# Antibody substitutions against a TF-B3 domain-containing protein

The target is a TF-B3 domain-containing protein from Cucurbitaceae: MAVIQNIIGECSPPFVKQLMKTDVTESQGRLALHKEFVTRNLIPMFNRGENLKNGISVTVYDSEGREYDMIFKFWTSKLYVLTKSWNKFYKSNNLTRPGEFISVWMFRHVVNRKLCFAIMRGDAEQR

The starting antibody Fv, numbered sequentially along each chain: VH: QVQLVQSGAEVKKPGSSVKVSCKASGGSFSYRWMHWVRQAPGQGLEYLGYILAVFGYANYNEKFKGRVTITADKSTSTAYMELSSLRSEDTAVYYCARGRVLFDDNGLYYWGQGTMVTVSS VL: DVVMTQSPLSLPVTLGQPASISCRSSQSVKSIDGIDYLYWFQQRPGQSPRRLIYKASNLDSGVPDRFSGSGSGTDFTLKISRVEAEDVGVYYCMQDLKFPYTFGQGTKLEIK

Folding the sequences together gives this model.
Amino acid sequence: MAVIQNIIGECSPPFVKQLMKTDVTESQGRLALHKEFVTRNLIPMFNRGENLKNGISVTVYDSEGREYDMIFKFWTSKLYVLTKSWNKFYKSNNLTRPGEFISVWMFRHVVNRKLCFAIMRGDAEQR
Amino acid sequence: QVQLVQSGAEVKKPGSSVKVSCKASGGSFSYRWMHWVRQAPGQGLEYLGYILAVFGYANYNEKFKGRVTITADKSTSTAYMELSSLRSEDTAVYYCARGRVLFDDNGLYYWGQGTMVTVSS
Amino acid sequence: DVVMTQSPLSLPVTLGQPASISCRSSQSVKSIDGIDYLYWFQQRPGQSPRRLIYKASNLDSGVPDRFSGSGSGTDFTLKISRVEAEDVGVYYCMQDLKFPYTFGQGTKLEIK
Repeated sequence: MAVIQNIIGECSPPFVKQLMKTDVTESQGRLALHKEFVTRNLIPMFNRGENLKNGISVTVYDSEGREYDMIFKFWTSKLYVLTKSWNKFYKSNNLTRPGEFISVWMFRHVVNRKLCFAIMRGDAEQR
Repeated sequence: QVQLVQSGAEVKKPGSSVKVSCKASGGSFSYRWMHWVRQAPGQGLEYLGYILAVFGYANYNEKFKGRVTITADKSTSTAYMELSSLRSEDTAVYYCARGRVLFDDNGLYYWGQGTMVTVSS
Repeated sequence: DVVMTQSPLSLPVTLGQPASISCRSSQSVKSIDGIDYLYWFQQRPGQSPRRLIYKASNLDSGVPDRFSGSGSGTDFTLKISRVEAEDVGVYYCMQDLKFPYTFGQGTKLEIK
């Protein structure tokens, strides 16, 4: 994960999520983010023109620094989600089993100023 | 179970620096915020800042910006707080603290035992 | 910064009697999701702080149910239904909605 340290600006606290079956079901194509995490920690980091109703284009990084283009949005007036390349992300990272834990951060890219996410397997303290 | 064990008490002269350590055991160090809080004798709690070790990202209370540096060593699961240009009013017990893993709890749930730093001329 | 103001600052109580501590914030500590990011800590003499209540009204594990938290937005209360000798110490409210996190001045609870 040190691979992306040089691009990380303002960074959110971590969010640990236990993957649900619907997060790793190909027909769903999305990762659901907890409402409290988004509303408390992520929305305050938005710049003007970044809103979840229209969707925000984000780059998501995995533990090896691989990049995935995704959309961060408020979906169907119910869920905060990452979509677009989520199926590719979880398959490439072997996160196909529900019940596994991931850790999620949002950060501002220091160069291009884009909102980005880092998503990594596990939280070693709890495993 | 998370335990936070801090370095021992220090006596320092004005104008010098102090570096307090906080070693975490029993849980993930890299992925969670480690907070630093101080308490002058007979006074209340004062927030200094935090570090997220996985990214080396630290954020500081503006009141202390320029004098405080928070770092981490992931290989030893140890966070450090360094305070420079010490003044007598920096005499305090310095605490590290950490949230729980469950939920989005990055609050101050686990606390170190505290490190007394005395600044005397 | 969000200023947290506690009252009273000194609270002498008789064993077995109730105690109530007020905390007021200069800005709302409620997120757009309706959650109040307000916390209560107890610090017994010579000890590190101990978190009692998170998100205004939720007791942490192992905290006696004689403690309760209430309030919303900018006005919050910690109550102890029947004070015991082990409750002696200083109580702090804290908010963590807006950085930097800020504490109230503390309320010293003493047995008279």

All structures and binding effects described here come from computation rather than experiment.

## 1. Light-chain Asp33 and Tyr37

The first mutant has tryptophan in place of light-chain Asp33, which touches target Thr39, and asparagine in place of light-chain Tyr37, which contacts target Arg40 and hydrogen-bonds to Glu36. It scores far below the starting design. No reliable pose emerges, though added bulk or the lost aromatic ring could be responsible.

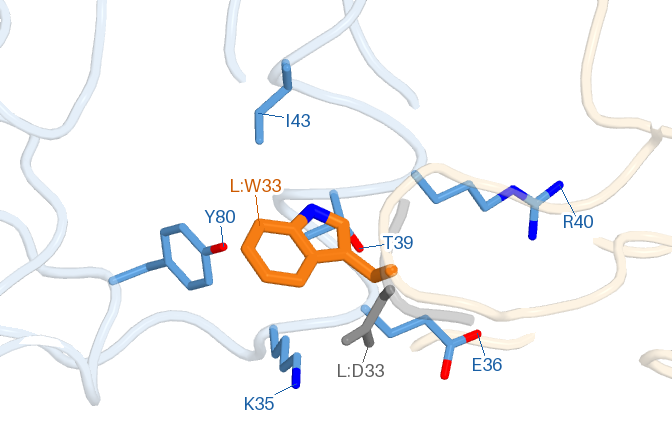
Tryptophan in place of light-chain Asp33, overlaid on the earlier pose near target Thr39, with the old side chain gray, the new one orange and target residues blue. Here and below, any dashes link polar atoms that lie close in one sampled model; the text counts only contacts that most of the models share.

## 2. Heavy-chain Val54

Leucine goes in place of heavy-chain Val54, which rests against target Met1, Trp105 and Met120. The predicted effect is neutral, so the starting design remains the current lead. Leucine keeps only the Trp105 contact, and its extra length apparently adds nothing.

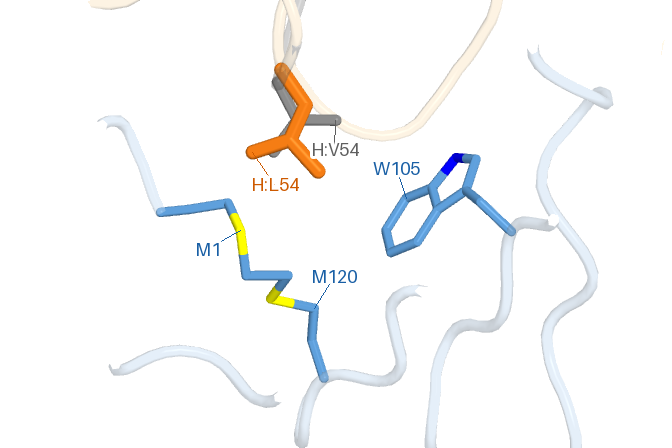
Leucine in place of heavy-chain Val54, beside target Met1, Trp105 and Met120.

## 3. Heavy-chain Phe55 and Arg98

This mutant carries isoleucine in place of heavy-chain Phe55 and histidine in place of heavy-chain Arg98. The phenylalanine covers a hydrophobic target patch including Ile8, Trp105 and Met120, while the arginine forms a salt bridge with target Glu125. The predicted effect is negative. The pose is uncertain, and either interaction may have suffered.

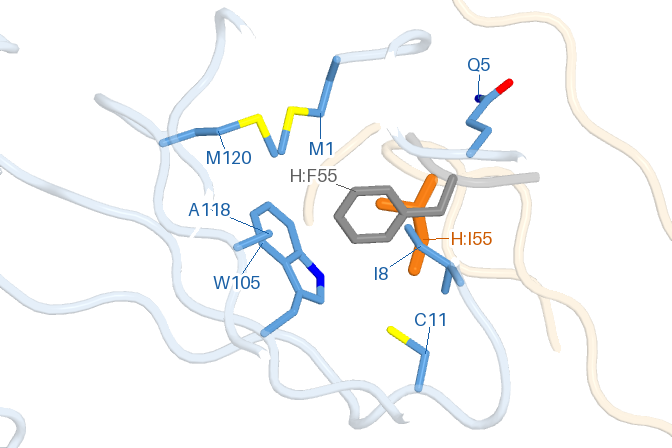
Isoleucine in place of heavy-chain Phe55, overlaid on the earlier pose near target Ile8 and Trp105.

## 4. Heavy-chain Val101 and Asn106

Asparagine goes in place of heavy-chain Val101, which touches target Val16, Asp123 and Glu125, and tryptophan in place of heavy-chain Asn106, which lies against target Pro13 and hydrogen-bonds to the Pro14 backbone. The pair scores below the current lead. Tryptophan may crowd the prolines, but no dependable structure confirms this.

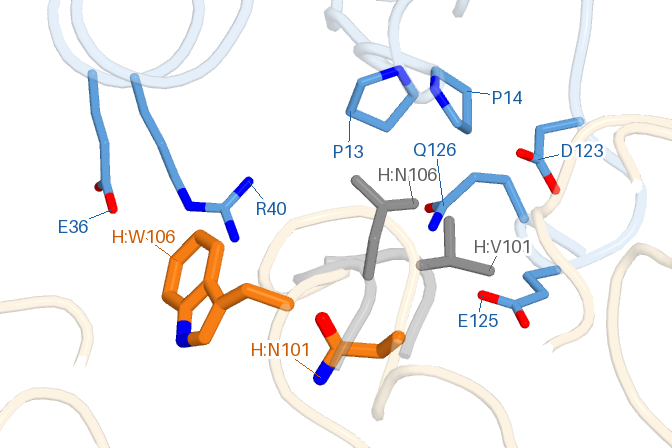
Asparagine and tryptophan in place of heavy-chain Val101 and Asn106, near target Pro13, Pro14 and Glu125.

## 5. Heavy-chain Tyr31

Heavy-chain Tyr31 nestles among target Ser103, Trp105, Met120, Gly122 and Asp123. With tryptophan in its place, the predicted effect is strongly negative. The mutant cannot be positioned reliably; the double ring is probably too large for this site.

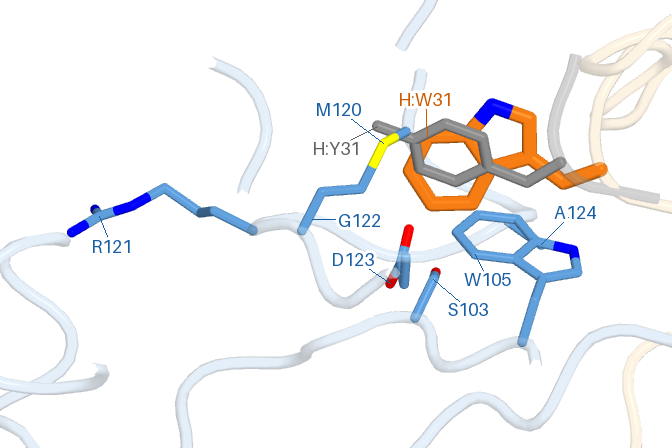
Tryptophan in place of heavy-chain Tyr31, near target Ser103, Trp105 and Met120.

## 6. Heavy-chain Asn106 and light-chain Asp96

Methionine in place of heavy-chain Asn106, beside target Pro13 and Pro14, accompanies glutamine in place of light-chain Asp96, which forms a salt bridge with target Arg40. This mutant scores below the current lead. Its contacts are unresolved, but losing either the compact amide or the charge could matter.

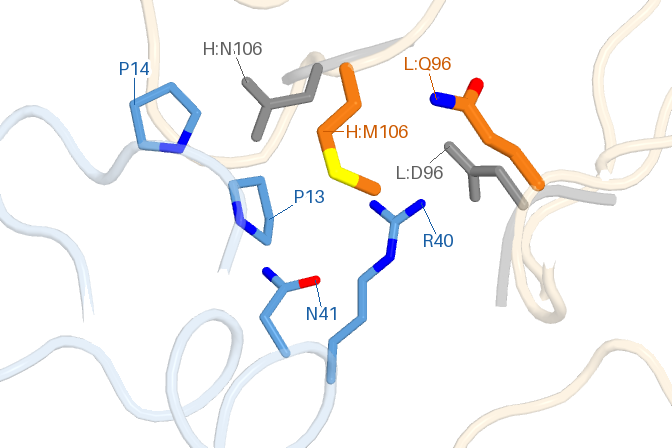
Methionine in place of heavy-chain Asn106 and glutamine in place of light-chain Asp96, near target Pro14 and Arg40.

## 7. Heavy-chain Leu102 and light-chain Ser31

Glutamate goes in place of heavy-chain Leu102, which has no consistent target contact, and threonine in place of light-chain Ser31, which grazes target Thr39. The predicted effect is positive, and both substitutions carry forward.

Threonine rests against target Arg40, perhaps helped by its extra methyl group, while glutamate finds no steady partner. Their contributions cannot be separated. Heavy-chain Asp104 now lies near target Glu36.

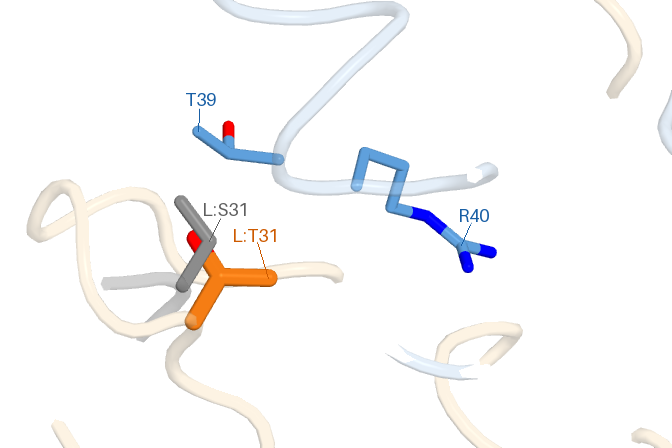
Threonine in place of light-chain Ser31, beside target Thr39 and Arg40.

## 8. Heavy-chain Leu52 and Phe103

Here histidine stands in place of heavy-chain Leu52, which touches target Trp105, and leucine in place of heavy-chain Phe103, which touches target Phe15 and His34. The result scores far below the current lead. With no trustworthy pose, contacts cannot explain the drop.

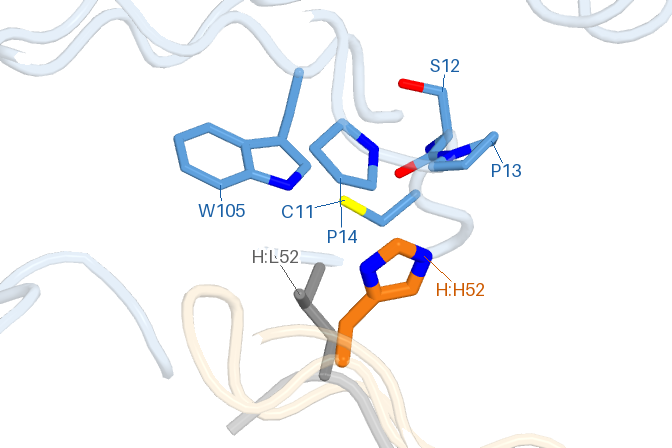
Histidine in place of heavy-chain Leu52, overlaid on the earlier pose near target Pro13 and Trp105.

## 9. Heavy-chain Ser28 and Tyr31

Threonine goes in place of heavy-chain Ser28 and phenylalanine in place of heavy-chain Tyr31. The old side chains hydrogen-bond to target Asp123 and the Arg121 backbone, respectively. The mutant scores level with the current lead and is not kept. Both bonds disappear, but phenylalanine preserves the ring's packing, suggesting that the ring matters more than its hydroxyl.

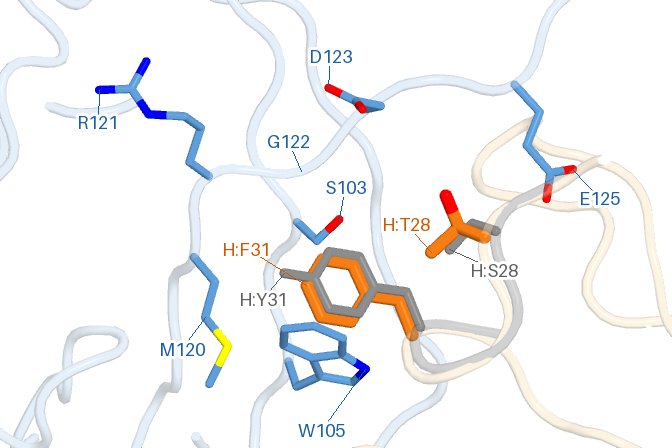
Threonine and phenylalanine in place of heavy-chain Ser28 and Tyr31, near target Trp105, Arg121 and Asp123.

## 10. Heavy-chain Tyr31 and Asn106

Proline in place of heavy-chain Tyr31, which contacts target Trp105 and Met120, comes with glutamine in place of heavy-chain Asn106, which contacts target Pro13 and Pro14. The predicted effect is strongly negative, and the pose is uncertain. Proline removes the aromatic ring and may distort the loop, though the longer glutamine could contribute.

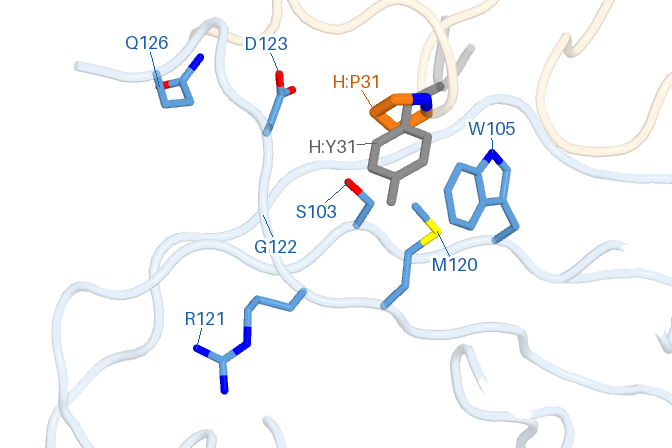
Proline in place of heavy-chain Tyr31, near target Trp105 and Met120.

## 11. Heavy-chain Leu52 and Asp104

Threonine goes in place of heavy-chain Leu52, which touches target Trp105, and asparagine in place of heavy-chain Asp104, whose negative charge sits near that of target Glu36. This mutant scores far above the current lead and replaces it.

Threonine only brushes Trp105, whereas asparagine settles against target Phe15 and Val16 and hydrogen-bonds to the Val16 backbone. The neutral amide likely relieves repulsion while supplying a hydrogen-bond donor that aspartate lacks, although this pair alone cannot assign the credit.

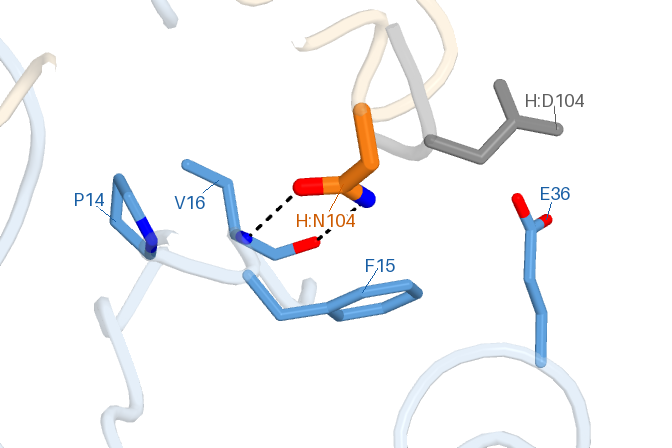
Asparagine in place of heavy-chain Asp104, near target Phe15, Val16 and Glu36.

## 12. Heavy-chain Asn104

With glutamate in place of heavy-chain Asn104, the partner of target Phe15 and Val16, the predicted effect is strongly negative. Glutamate loses those contacts and merely grazes target Glu36. The lost packing and backbone bond probably matter, and the restored negative charge may add to the cost.

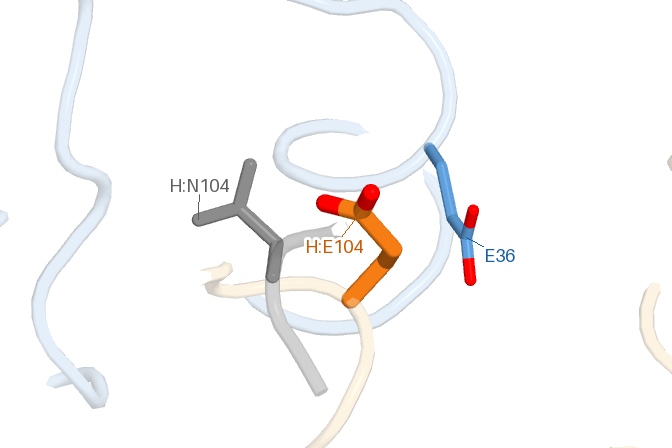
Glutamate in place of heavy-chain Asn104 near target Glu36, with the old binder overlaid on the new pose.

## 13. Heavy-chain Glu102

Aspartate goes in place of heavy-chain Glu102, which lightly touches target Gln126. The mutant scores below the current lead. Aspartate has no stable contact, and neighboring heavy-chain Val101 loses target Val16 and Gln126, although polar contacts form elsewhere. Since the charge is unchanged, the shorter side chain may act through loop shape.

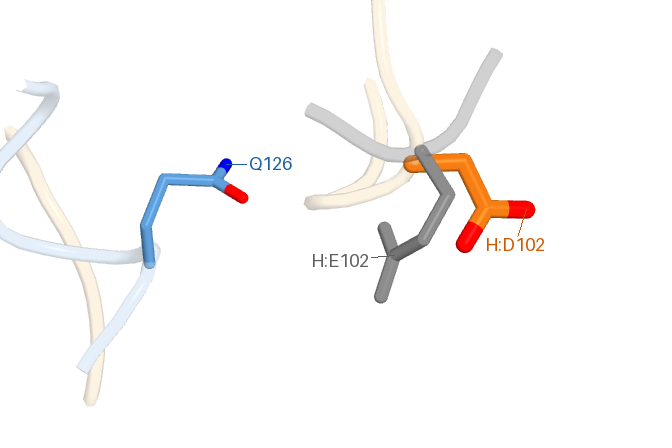
Aspartate in place of heavy-chain Glu102, near target Gln126.

## 14. Heavy-chain Asn104

Glycine in place of heavy-chain Asn104 removes the side chain that meets target Phe15 and Val16. The predicted effect is large and negative. Glycine only skims target Glu36, and new packing by heavy-chain Phe103 does not compensate. Avoiding a negative charge therefore seems insufficient: asparagine's own contacts appear to count.

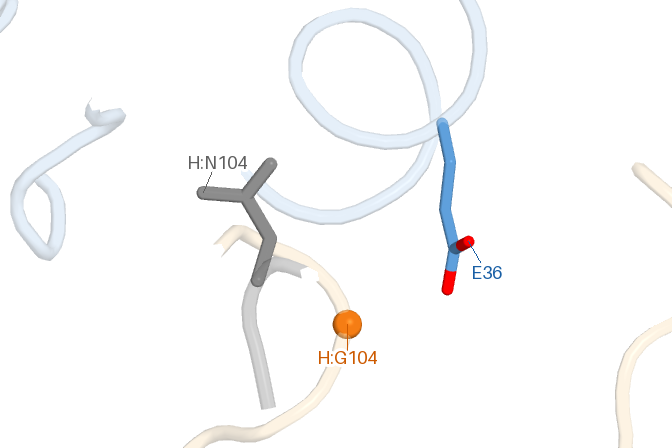
Glycine in place of heavy-chain Asn104 near target Glu36, with the old binder overlaid on the new pose.

## 15. Heavy-chain Phe55

Heavy-chain Phe55 contacts target Met1, Ile4, Ile8, Cys11, Trp105, Ala118 and Met120. Tyrosine in its place scores far below the current lead. Of those partners, only Met1, Trp105 and Met120 remain. The hydrophobic pocket probably has neither room nor a hydrogen-bond partner for the added hydroxyl.

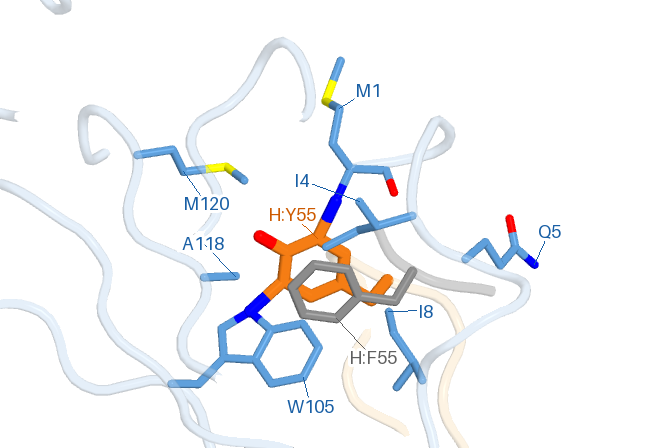
Tyrosine in place of heavy-chain Phe55, near target Ile4, Ile8, Trp105 and Met120.

## 16. Heavy-chain Tyr57

Histidine goes in place of heavy-chain Tyr57, which lies against target Ile8, Gly9 and Cys11. The predicted effect is positive, making this the current lead.

Histidine still touches target Ile8 and hydrogen-bonds to the backbones of Ile8 and Gly9, while the heavy-chain Gly56 backbone gains a bond to target Gln5. A smaller ring with polar nitrogens seems better matched to this stretch of backbone.

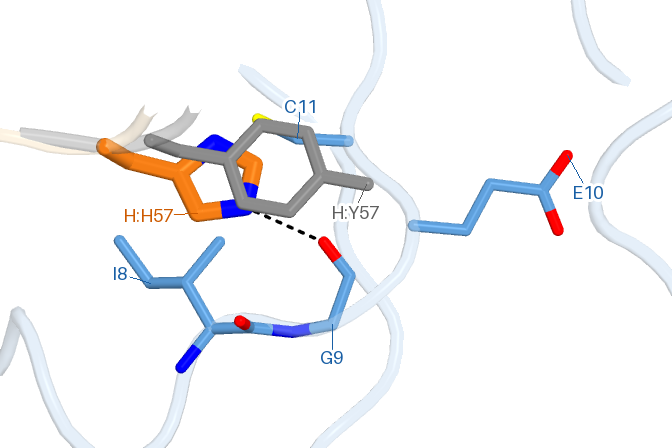
Histidine in place of heavy-chain Tyr57, beside target Ile8, Gly9 and Cys11.

## 17. Heavy-chain Val54 and light-chain Tyr37

Alanine goes in place of heavy-chain Val54, which touches target Met1, Trp105 and Met120, and phenylalanine in place of light-chain Tyr37, which hydrogen-bonds to target Glu36. The predicted effect is negligible, and neither is kept. Alanine makes only glancing contacts, while phenylalanine loses the bond but stays against target Arg40. Both the valine's packing and the tyrosine's hydroxyl appear dispensable.

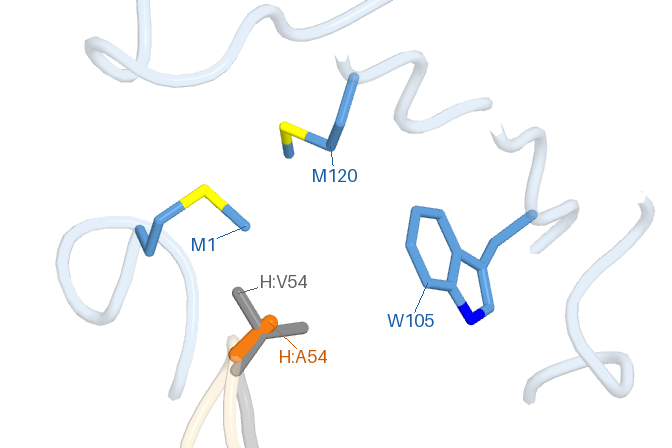
Alanine in place of heavy-chain Val54, near target Met1, Trp105 and Met120.

## What the predictions favor

The best design is mutant 16, which scores far above the start and carries heavy-chain Thr52, His57, Glu102 and Asn104 with light-chain Thr31: VH: QVQLVQSGAEVKKPGSSVKVSCKASGGSFSYRWMHWVRQAPGQGLEYLGYITAVFGHANYNEKFKGRVTITADKSTSTAYMELSSLRSEDTAVYYCARGRVEFNDNGLYYWGQGTMVTVSS VL: DVVMTQSPLSLPVTLGQPASISCRSSQSVKTIDGIDYLYWFQQRPGQSPRRLIYKASNLDSGVPDRFSGSGSGTDFTLKISRVEAEDVGVYYCMQDLKFPYTFGQGTKLEIK

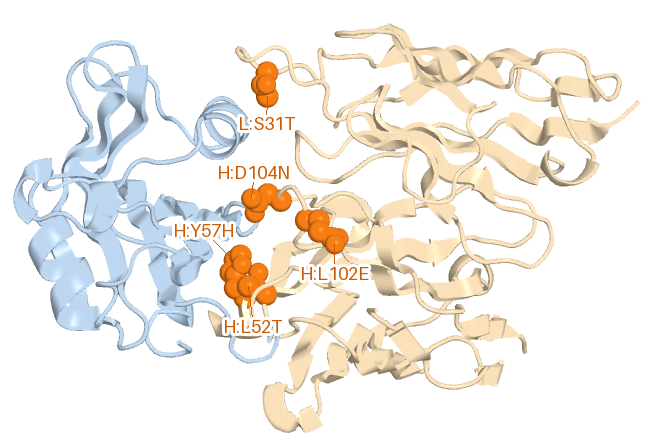
The final complex, with the target pale blue, the binder pale orange and side chains that differ from the start as orange spheres.

The predictions favor closely fitting aromatic rings around target Trp105 and Met120: phenylalanine at heavy-chain 55, and tyrosine or phenylalanine at heavy-chain 31. Where the target offers backbone, they favor compact hydrogen-bonding side chains, with heavy-chain His57 at target Ile8 and Gly9, and heavy-chain Asn104 at target Val16. Glutamate is preferred to aspartate at heavy-chain 102, while heavy-chain 54 tolerates the aliphatic alternatives tried.

The light chain covers target Glu36, Thr39 and Arg40. Paired substitutions tentatively support keeping its Thr31, Asp33 and an aromatic ring at 37, along with heavy-chain Asn106 beside target Pro13.

The predictions argue against a hydroxyl on the ring at heavy-chain 55, tryptophan and probably proline at heavy-chain 31, and glycine or an acidic side chain at heavy-chain 104, near target Glu36.